Target, a bacterial YgjP-like metallopeptidase domain-containing protein: MILTIRPGTDKEKREAIVSAWYRQQLKIALPPLIEKWEAVMGVKVNRVFVQRMKTKWGSCHSSKHNIRINSELAQKPPACLEYVVVHELAHLLEPSHNKVFVSLMNQFMPQWRQLRDELNRIPLTHQEWKY

Starting minibinder: MSELEKYEEKLNIAKFLRKIVSELMYLLIKAYDKLMKKAKSSKIAKIIKKIYQAILRPLYKINQKLYYYKEYYEEEIEELKKQ

The predicted pose of the binder on its target:
């Protein structure tokens, strides 16, 4: 019996290889960024997860101090990665997107709106990343 | 008072307390920014930052706890409304 490999199977394998490579690049880059911003912001992160995410650049579980970073940020300028790290760590101080959160972002990364706009130039989805 | 009404009262208290803590955090952040603009030496700036973080740390822990209770009461109310 001869097994025919369909084109979709080869595409899925190539995407998995690229995704694993992006995860590895971020796992190298993230520890020094997180250590830096933990010190600057006065917070501690419990766990950092790196994975491909379809609709978000990052997420934070504020009570557990866990953050999740989209592996596709490996394709973006390093400043965009740093912005998402600051954004998720700020949720350790303020879980909601309110005037406190905005004030913290202005304090820690005054250029955050420019970096947000950079991410929105080629977004993950049709919805914009607003904060 | 019904179970639903009890949870709704607790939710309102948590929201009110969180609003107070959030306003205190906002005022603290603004005061810190103003003081840092006036700091004339790196030694003074380091002292201001240490005091700021010492006050902010308990405030953000209270803020996180109040947020957790707000989320918890909201979920319980939604479950009770499904019954």
């Amino acid at each position: 019996m001869i097994l025919t490999i369909r084109p979709g199977t080869d595409k899925e394998k190539r995407e998995a290889i690229v995704s694993a490579w992006y995860r590895q690049q971020l796992k190298i880059a993230l520890p020094p960024l997180i250590e830096k911003w933990e010190a600057v912001m006065g917070v501690k992160v419990n766990r950092v997860f790196v994975q491909r995410m379809k609709t978000k650049w990052g997420s934070c579980h504020s009570s557990k101090h866990n953050i999740r970073i989209n592996s596709e940020l490996a394709q973006k300028p390093p400043a965009c990665l740093e912005y998402v790290v600051v954004h998720e760590l700020a949720h350790l101080l303020e879980p909601s997107h309110n005037k406190v959160f905005v004030s913290l972002m202005n304090q820690f990364m005054p250029q955050w709106r420019q970096l947000r706009d950079e991410l929105n130039r080629i977004p993950l989805t049709h919805q914009e990343w607003k904060y | 008072m019904s179970e639903l009404e009890k949870y709704e009262e607790k939710l309102n208290i948590a929201k009110f307390l969180r609003k107070i803590v959030s306003e205190l955090m906002y005022l603290l952040i603004k005061a810190y920014d103003k003081l840092m603009k006036k700091a004339k030496s790196s030694k003074i700036a380091k002292i201001i930052k240490k005091i700021y973080q010492a006050i902010l740390r308990p405030l953000y822990k209270i803020n996180q706890k109040l947020y957790y209770y707000k989320e918890y009461y909201e979920e319980e109310i939604e479950e009770l409304k499904k019954q």

All structures and outcomes here are computed predictions, plausible but unconfirmed by measurement.

## Design 1

Q: Binder K30 grazes target S103, binder D33 hydrogen-bonds to target Q107, and binder Y60 bonds to the target's G42 backbone while resting on its L93. Following K to F at position 30, D to H at position 33 and Y to W at position 60, how does binding compare with the starting design?

A: It is predicted to be far worse, so the starting design remains the current lead. No reliable bound arrangement emerges, and no single mutation can be blamed.

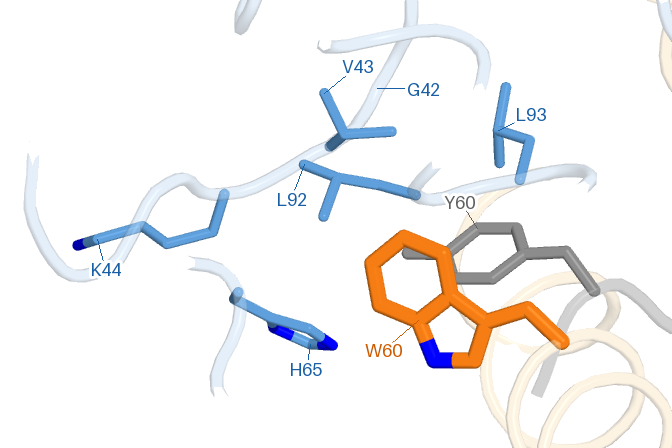
Y to W at position 60, with the old side chain gray, the new one orange, and target residues including G42, L92 and L93 blue. These views use one predicted model apiece and draw its polar contacts as dashes; the text counts only contacts that most of the models share.

## Design 2

Q: Binder Q53 only brushes the target stretch from A39 to G42. How does Q to L at position 53 compare with the current lead in affinity?

A: Its predicted affinity falls short. The leucine packs against target G42, binder K49 settles on target V40, and binder R57 bonds to the target's G42 backbone. These added contacts do not explain the decline.

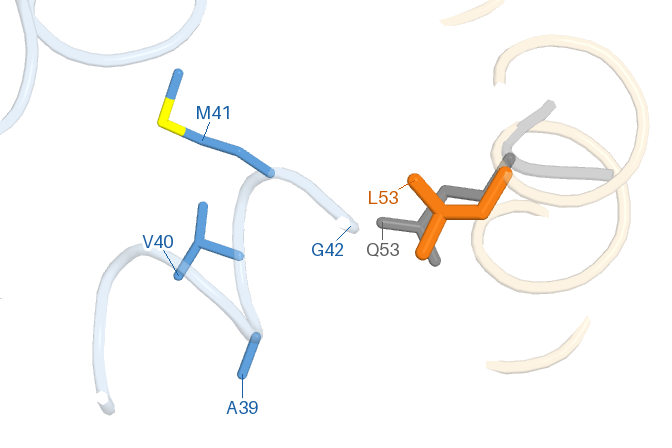
Q to L at position 53, beside target A39, V40, M41 and G42.

## Design 3

Q: Binder K49 lightly touches target A39 and V40. Would you rate K to W at position 49 as positive, negative or null for affinity?

A: Negative, according to the prediction. The tryptophan hydrogen-bonds to the backbone of target V40, and binder Q53 to that of target M41. Such bonds may gain little where they merely replace bonds to water.

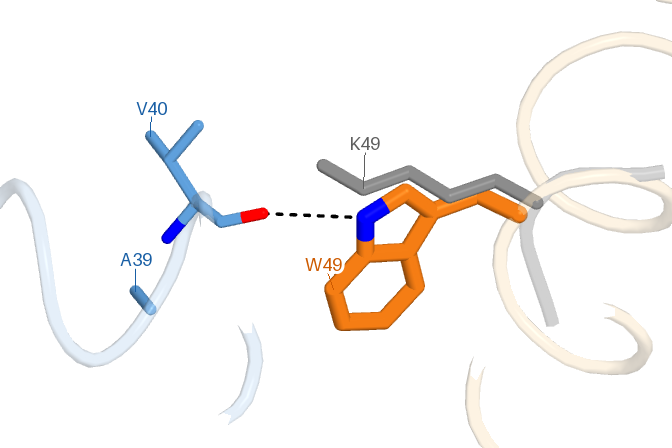
K to W at position 49, beside target A39 and V40.

## Design 4

Q: Binder Y26 lies against target K99 and S103, binder D33 bonds to target Q107, and binder K49 skims target A39 and V40. Does combining Y to A at position 26, D to N at position 33 and K to R at position 49 make a better binder than the current lead?

A: No, it is predicted to be a much poorer binder, with no dependable placement on the target. Losing the tyrosine's broad packing surface may contribute, though that mutation is not tested alone.

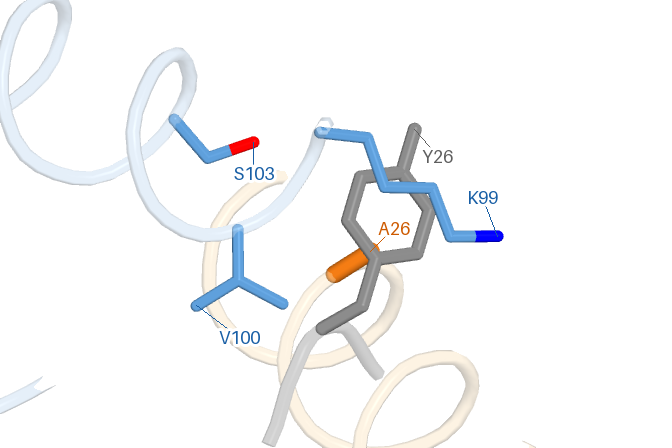
Y to A at position 26, with target K99, V100 and S103.

## Design 5

Q: Binder Y52, on the second helix, hydrogen-bonds to target Q107. Does Y to L at position 52 improve complementarity at the interface?

A: No, modelled binding worsens. Leucine has no hydroxyl and makes no lasting target contact, and binder D33 also loses its bond to target Q107. The tyrosine may hold that glutamine where the aspartate can reach it.

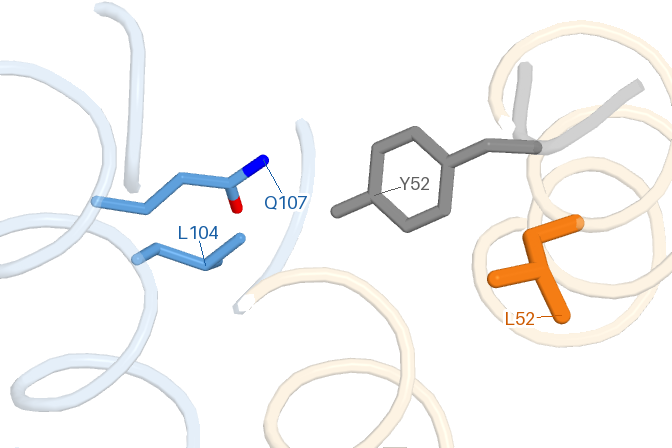
Y to L at position 52, with target L104 and Q107.

## Design 6

Q: Binder E23, on the first helix, forms a salt bridge with target K99. Is E to L at position 23 a gain-of-affinity mutation?

A: No, it reduces predicted affinity. The leucine finds no stable partner, and binder N63 loses its bond to the backbone of target L93. The likely cost is removing the negative charge that complements the target's lysine.

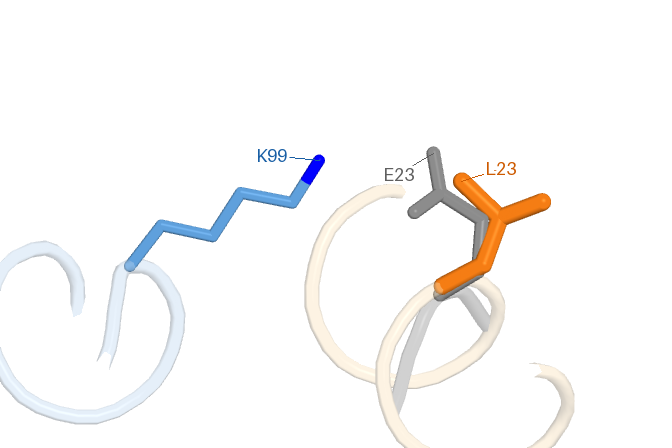
E to L at position 23, with target K99.

## Design 7

Q: Binder R18 forms a salt bridge with target E94 and bonds to target S96. Binder I29 rests on target S103 and L104, and binder Y52 bonds to target Q107. Following R to Y at position 18, I to V at position 29 and Y to P at position 52, how does binding compare with the current lead?

A: It is expected to be far worse, and the binder cannot be placed with confidence. Proline may distort the second helix while also removing the tyrosine's hydrogen bond, but its share of the loss is unknown.

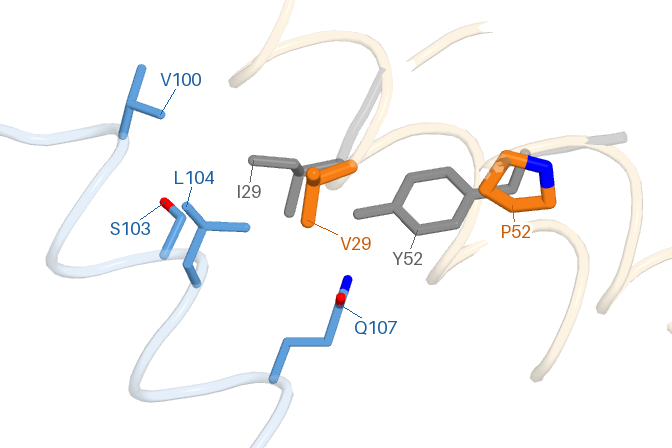
I to V at position 29 and Y to P at position 52, overlaid on the earlier pose, with target V100, S103, L104 and Q107.

## Design 8

Q: Binder R18 engages target E94 and S96, and binder Y60 meets target G42 and L93. Binder Q64 bonds to target H65 and the target backbone at S62 and L92. How do R to H at position 18, Y to R at position 60 and Q to R at position 64 together affect affinity?

A: Computed affinity falls far short of the current lead's, and no convincing complex forms. Long, positively charged arginines one helical turn apart may suit this partly hydrophobic patch poorly, although the histidine could matter too.

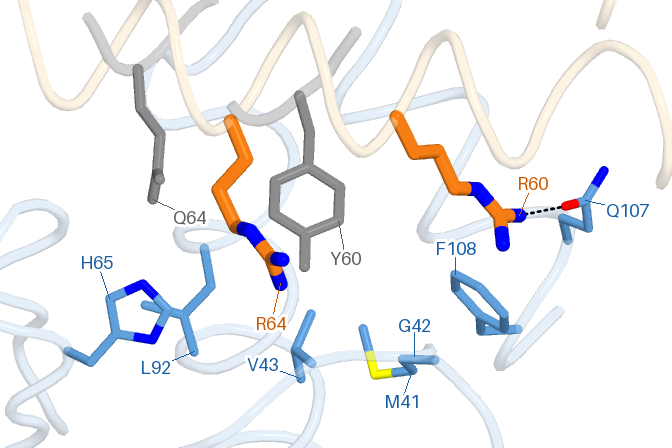
Y to R at position 60 and Q to R at position 64, with target residues including G42, H65 and L92.

## Design 9

Q: Binder M25, on the first helix, sits against target V100. Is M to Y at position 25 positive, negative or null for affinity?

A: Strongly negative in the prediction, leaving no trustworthy bound structure. Flexible methionine can probably mould itself around the valine in a way that a rigid ring with a polar tip cannot.

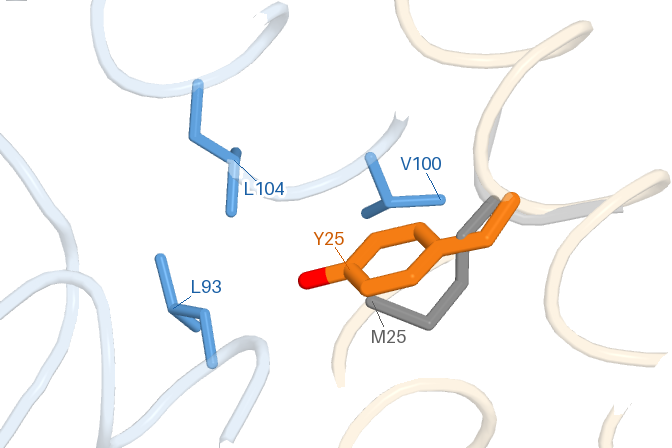
M to Y at position 25, with target L93, V100 and L104.

## Design 10

Q: Binder S22 grazes target E94, N98 and V100. Binder Y60 bonds to the target's G42 backbone and leans on its L93, while binder E74 has no regular target partner. Do S to L at position 22, Y to L at position 60 and E to K at position 74 make a better binder?

A: Yes, this is predicted to be the better binder, and it becomes the current lead with all three mutations. Binder L22 packs against target V100, binder L60 retains contact with target L93, and binder K74 stays unengaged. Binder Y26 loses contact with target S103. A closer hydrophobic fit plausibly outweighs the lost interactions, but no mutation can be credited individually.

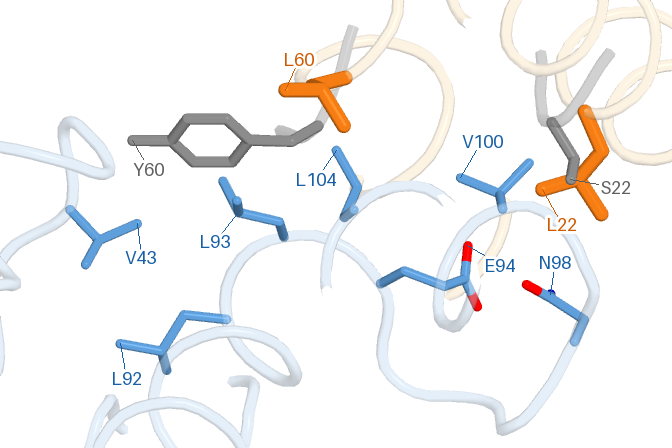
Y to L at position 60 and S to L at position 22, with target residues including L93, N98 and V100.

## Design 11

Q: Binder D33 still hydrogen-bonds to target Q107. Does D to N at position 33 improve the fit to the target?

A: No, predicted binding worsens. The asparagine only brushes target Q107. Since the side chains are similar in size, the charged carboxylate is probably the better acceptor for the glutamine's amide.

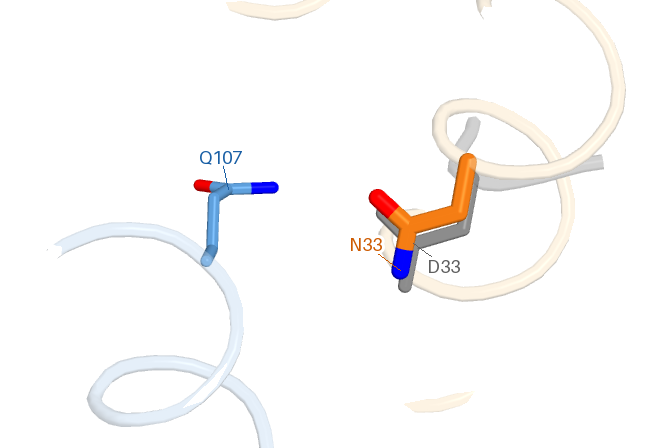
D to N at position 33, with target Q107.

## Design 12

Q: Binder D33 bonds to target Q107, while binder L60 and Y67 rest on target L93 and P95, respectively. Do D to H at position 33, L to M at position 60 and Y to D at position 67 bring a gain in affinity?

A: No, modelled affinity drops sharply, and the binding arrangement is uncertain. Losing the carboxylate at position 33 and the ring that covers the target's proline could both contribute, as could the methionine.

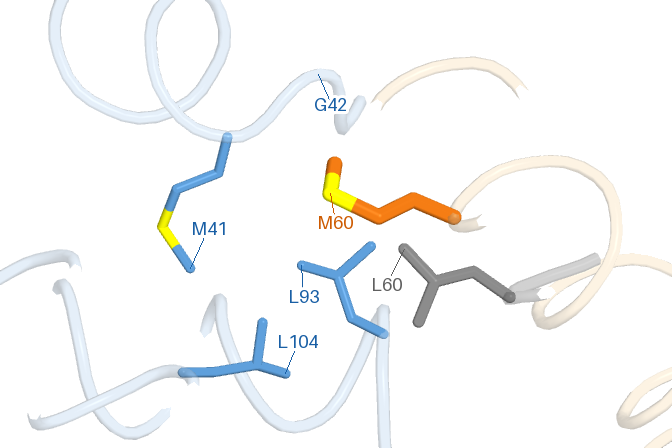
L to M at position 60, with target M41, G42, L93 and L104.

## Design 13

Q: Binder R18 pairs its charge with target E94 and hydrogen-bonds to target S96. Following R to Y at position 18, how does the binder compare with the current lead?

A: It is predicted to bind better and is carried forward as the current lead. The tyrosine hydrogen-bonds to target E94. Binder L22 gains packing against target N98 and binder R57 bonds to the target's M41 backbone, while binder I29 leaves target L104. Tyrosine may satisfy the glutamate at a lower cost in flexibility than arginine. Its presence in design 7 shows how a combination can hide a helpful mutation.

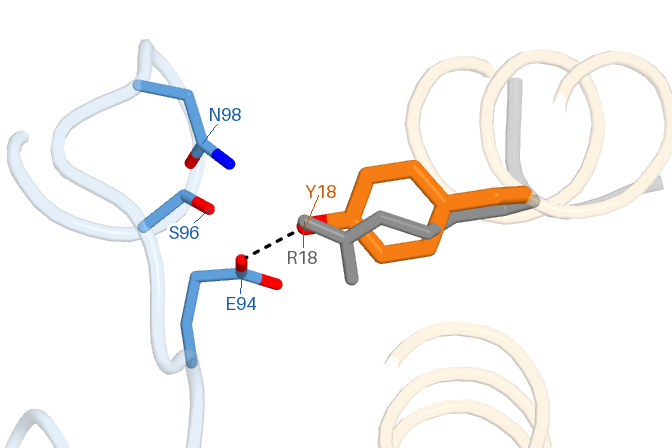
R to Y at position 18, with target E94, S96 and N98.

## Design 14

Q: Binder L22 lies against target N98 and V100, binder Q64 now bonds to the target backbone at L92 and L93, and binder Y67 covers target P95. How does a design with L to F at position 22, Q to W at position 64 and Y to L at position 67 compare in affinity?

A: It is predicted to fall far below the current lead, with no credible docked position. The larger rings may crowd the interface, and tryptophan is unlikely to reproduce glutamine's backbone bonds, but the effects cannot be separated.

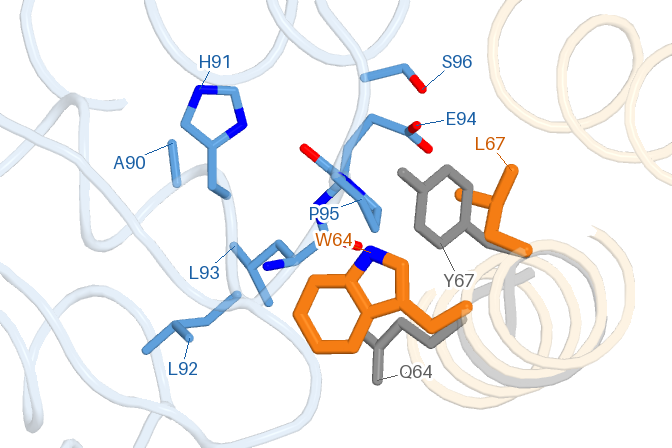
Q to W at position 64 and Y to L at position 67, overlaid on the earlier pose, with target residues including L92, L93 and P95.

## Design 15

Q: Binder L22 meets target N98 and V100, binder D33 bonds to target Q107, and binder L60 meets target L93. How would you rate L to G at position 22, D to N at position 33 and L to F at position 60 for affinity?

A: Strongly negative, by prediction. Binder G22 and N33 scarcely reach target V100 and Q107, respectively, though binder F60 still packs against target L93. Binder Y18, Y26 and I29 gain contacts with target S96, S103 and L104, but binder R57 and Q64 lose bonds to the target backbone at M41 and L93. Glycine may leave a gap and loosen the helix, alongside any cost from the other mutations.

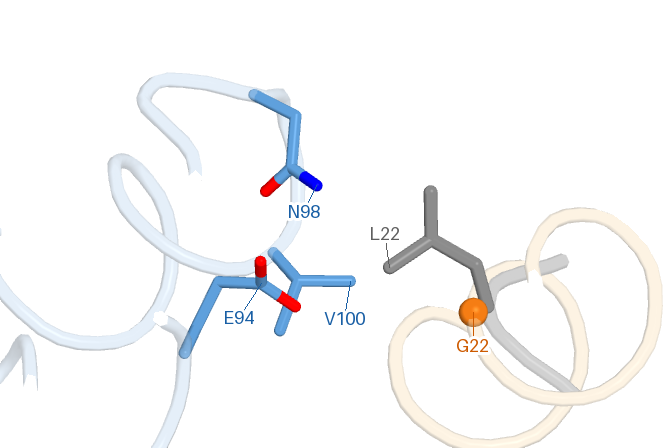
L to G at position 22, with target E94, N98 and V100.

## Design 16

Q: Binder L60 nestles against target L93. Does L to F at position 60, on its own, make a better binder than the current lead?

A: No, it is computed to be far poorer, without a well-defined complex. A ring probably fits here less well than branched leucine. The original tyrosine may have compensated through its bond to target G42, which phenylalanine cannot make.

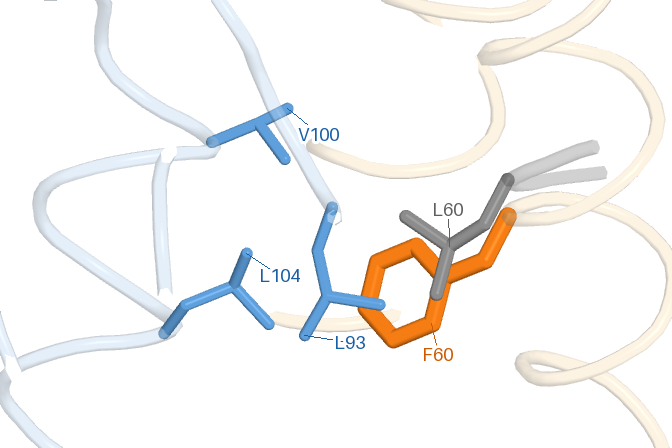
L to F at position 60, with target L93, V100 and L104.

## Design 17

Q: Binder F16, on the first helix, has no persistent target contact. Does F to T at position 16 improve complementarity?

A: No, predicted binding is about the same, and the mutation is not kept. Threonine also stays clear of the target, which probably explains the indifference.

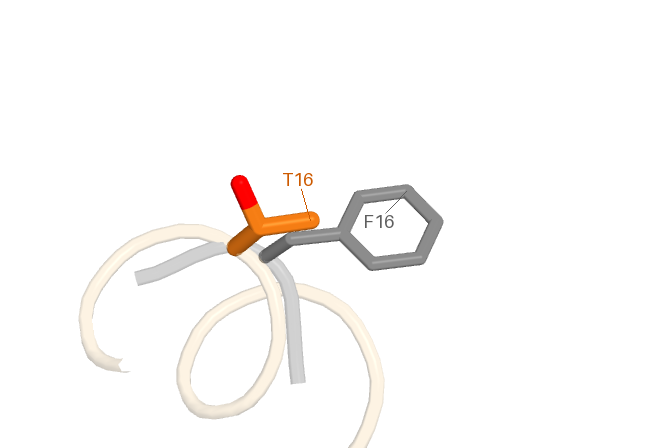
F to T at position 16, with no target residue near enough to draw.

## Design 18

Q: Binder K6 and K70 make no lasting target contacts, while binder L60 rests on target L93. Do K to Q at position 6, L to F at position 60 and K to I at position 70 raise affinity?

A: No, expected affinity falls steeply, and no reliable binding mode appears. The phenylalanine is the likeliest cause, since it produces a large predicted loss by itself in design 16.

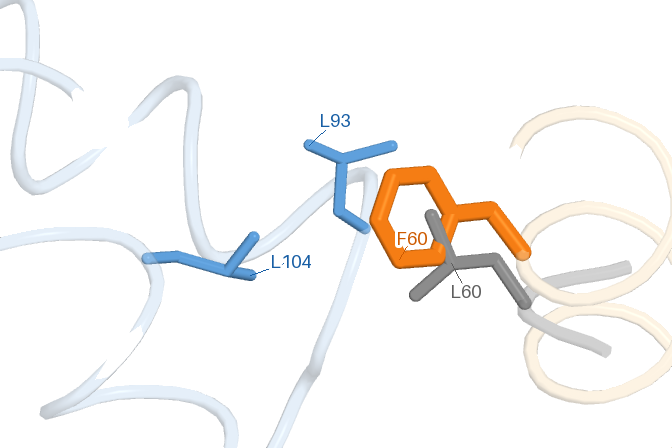
L to F at position 60, with target L93 and L104.

## The resulting binder

The best design overall is design 13. It carries R to Y at position 18, S to L at position 22, Y to L at position 60 and E to K at position 74. It is predicted to bind better than the start, with a confidently modelled interface.

Final sequence: MSELEKYEEKLNIAKFLYKIVLELMYLLIKAYDKLMKKAKSSKIAKIIKKIYQAILRPLLKINQKLYYYKEYYKEEIEELKKQ

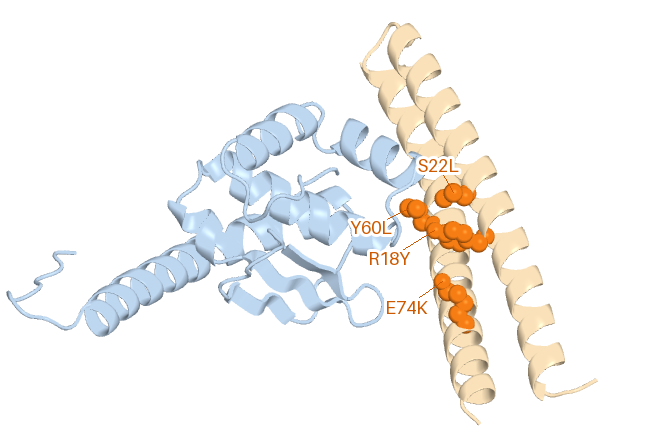
The whole final complex, with the target pale blue, the binder pale orange and side chains that differ from the start as orange spheres.

## What this target wants

The predictions favor medium-sized, nonaromatic hydrophobic side chains against target V100 and L93, supplied by binder L22, M25 and L60. Binder Y26, I29, Y32 and Y67 add packing against target K99, S103, Q107 and P95, respectively, though none is tested alone.

Around this core, they favor matched polar partners: tyrosine at binder position 18 for target E94, glutamate at 23 for target K99, and aspartate at 33 with tyrosine at 52 for target Q107. Binder N63 also bonds to target E94, while binder R57 and Q64 reach the target's backbone.

They argue against tyrosine at binder position 25, phenylalanine at 60, and removing the charge at 23 or 33 or the tyrosine at 52. Tryptophan at 49 and leucine at 53 also lower predicted affinity, even though they add contacts.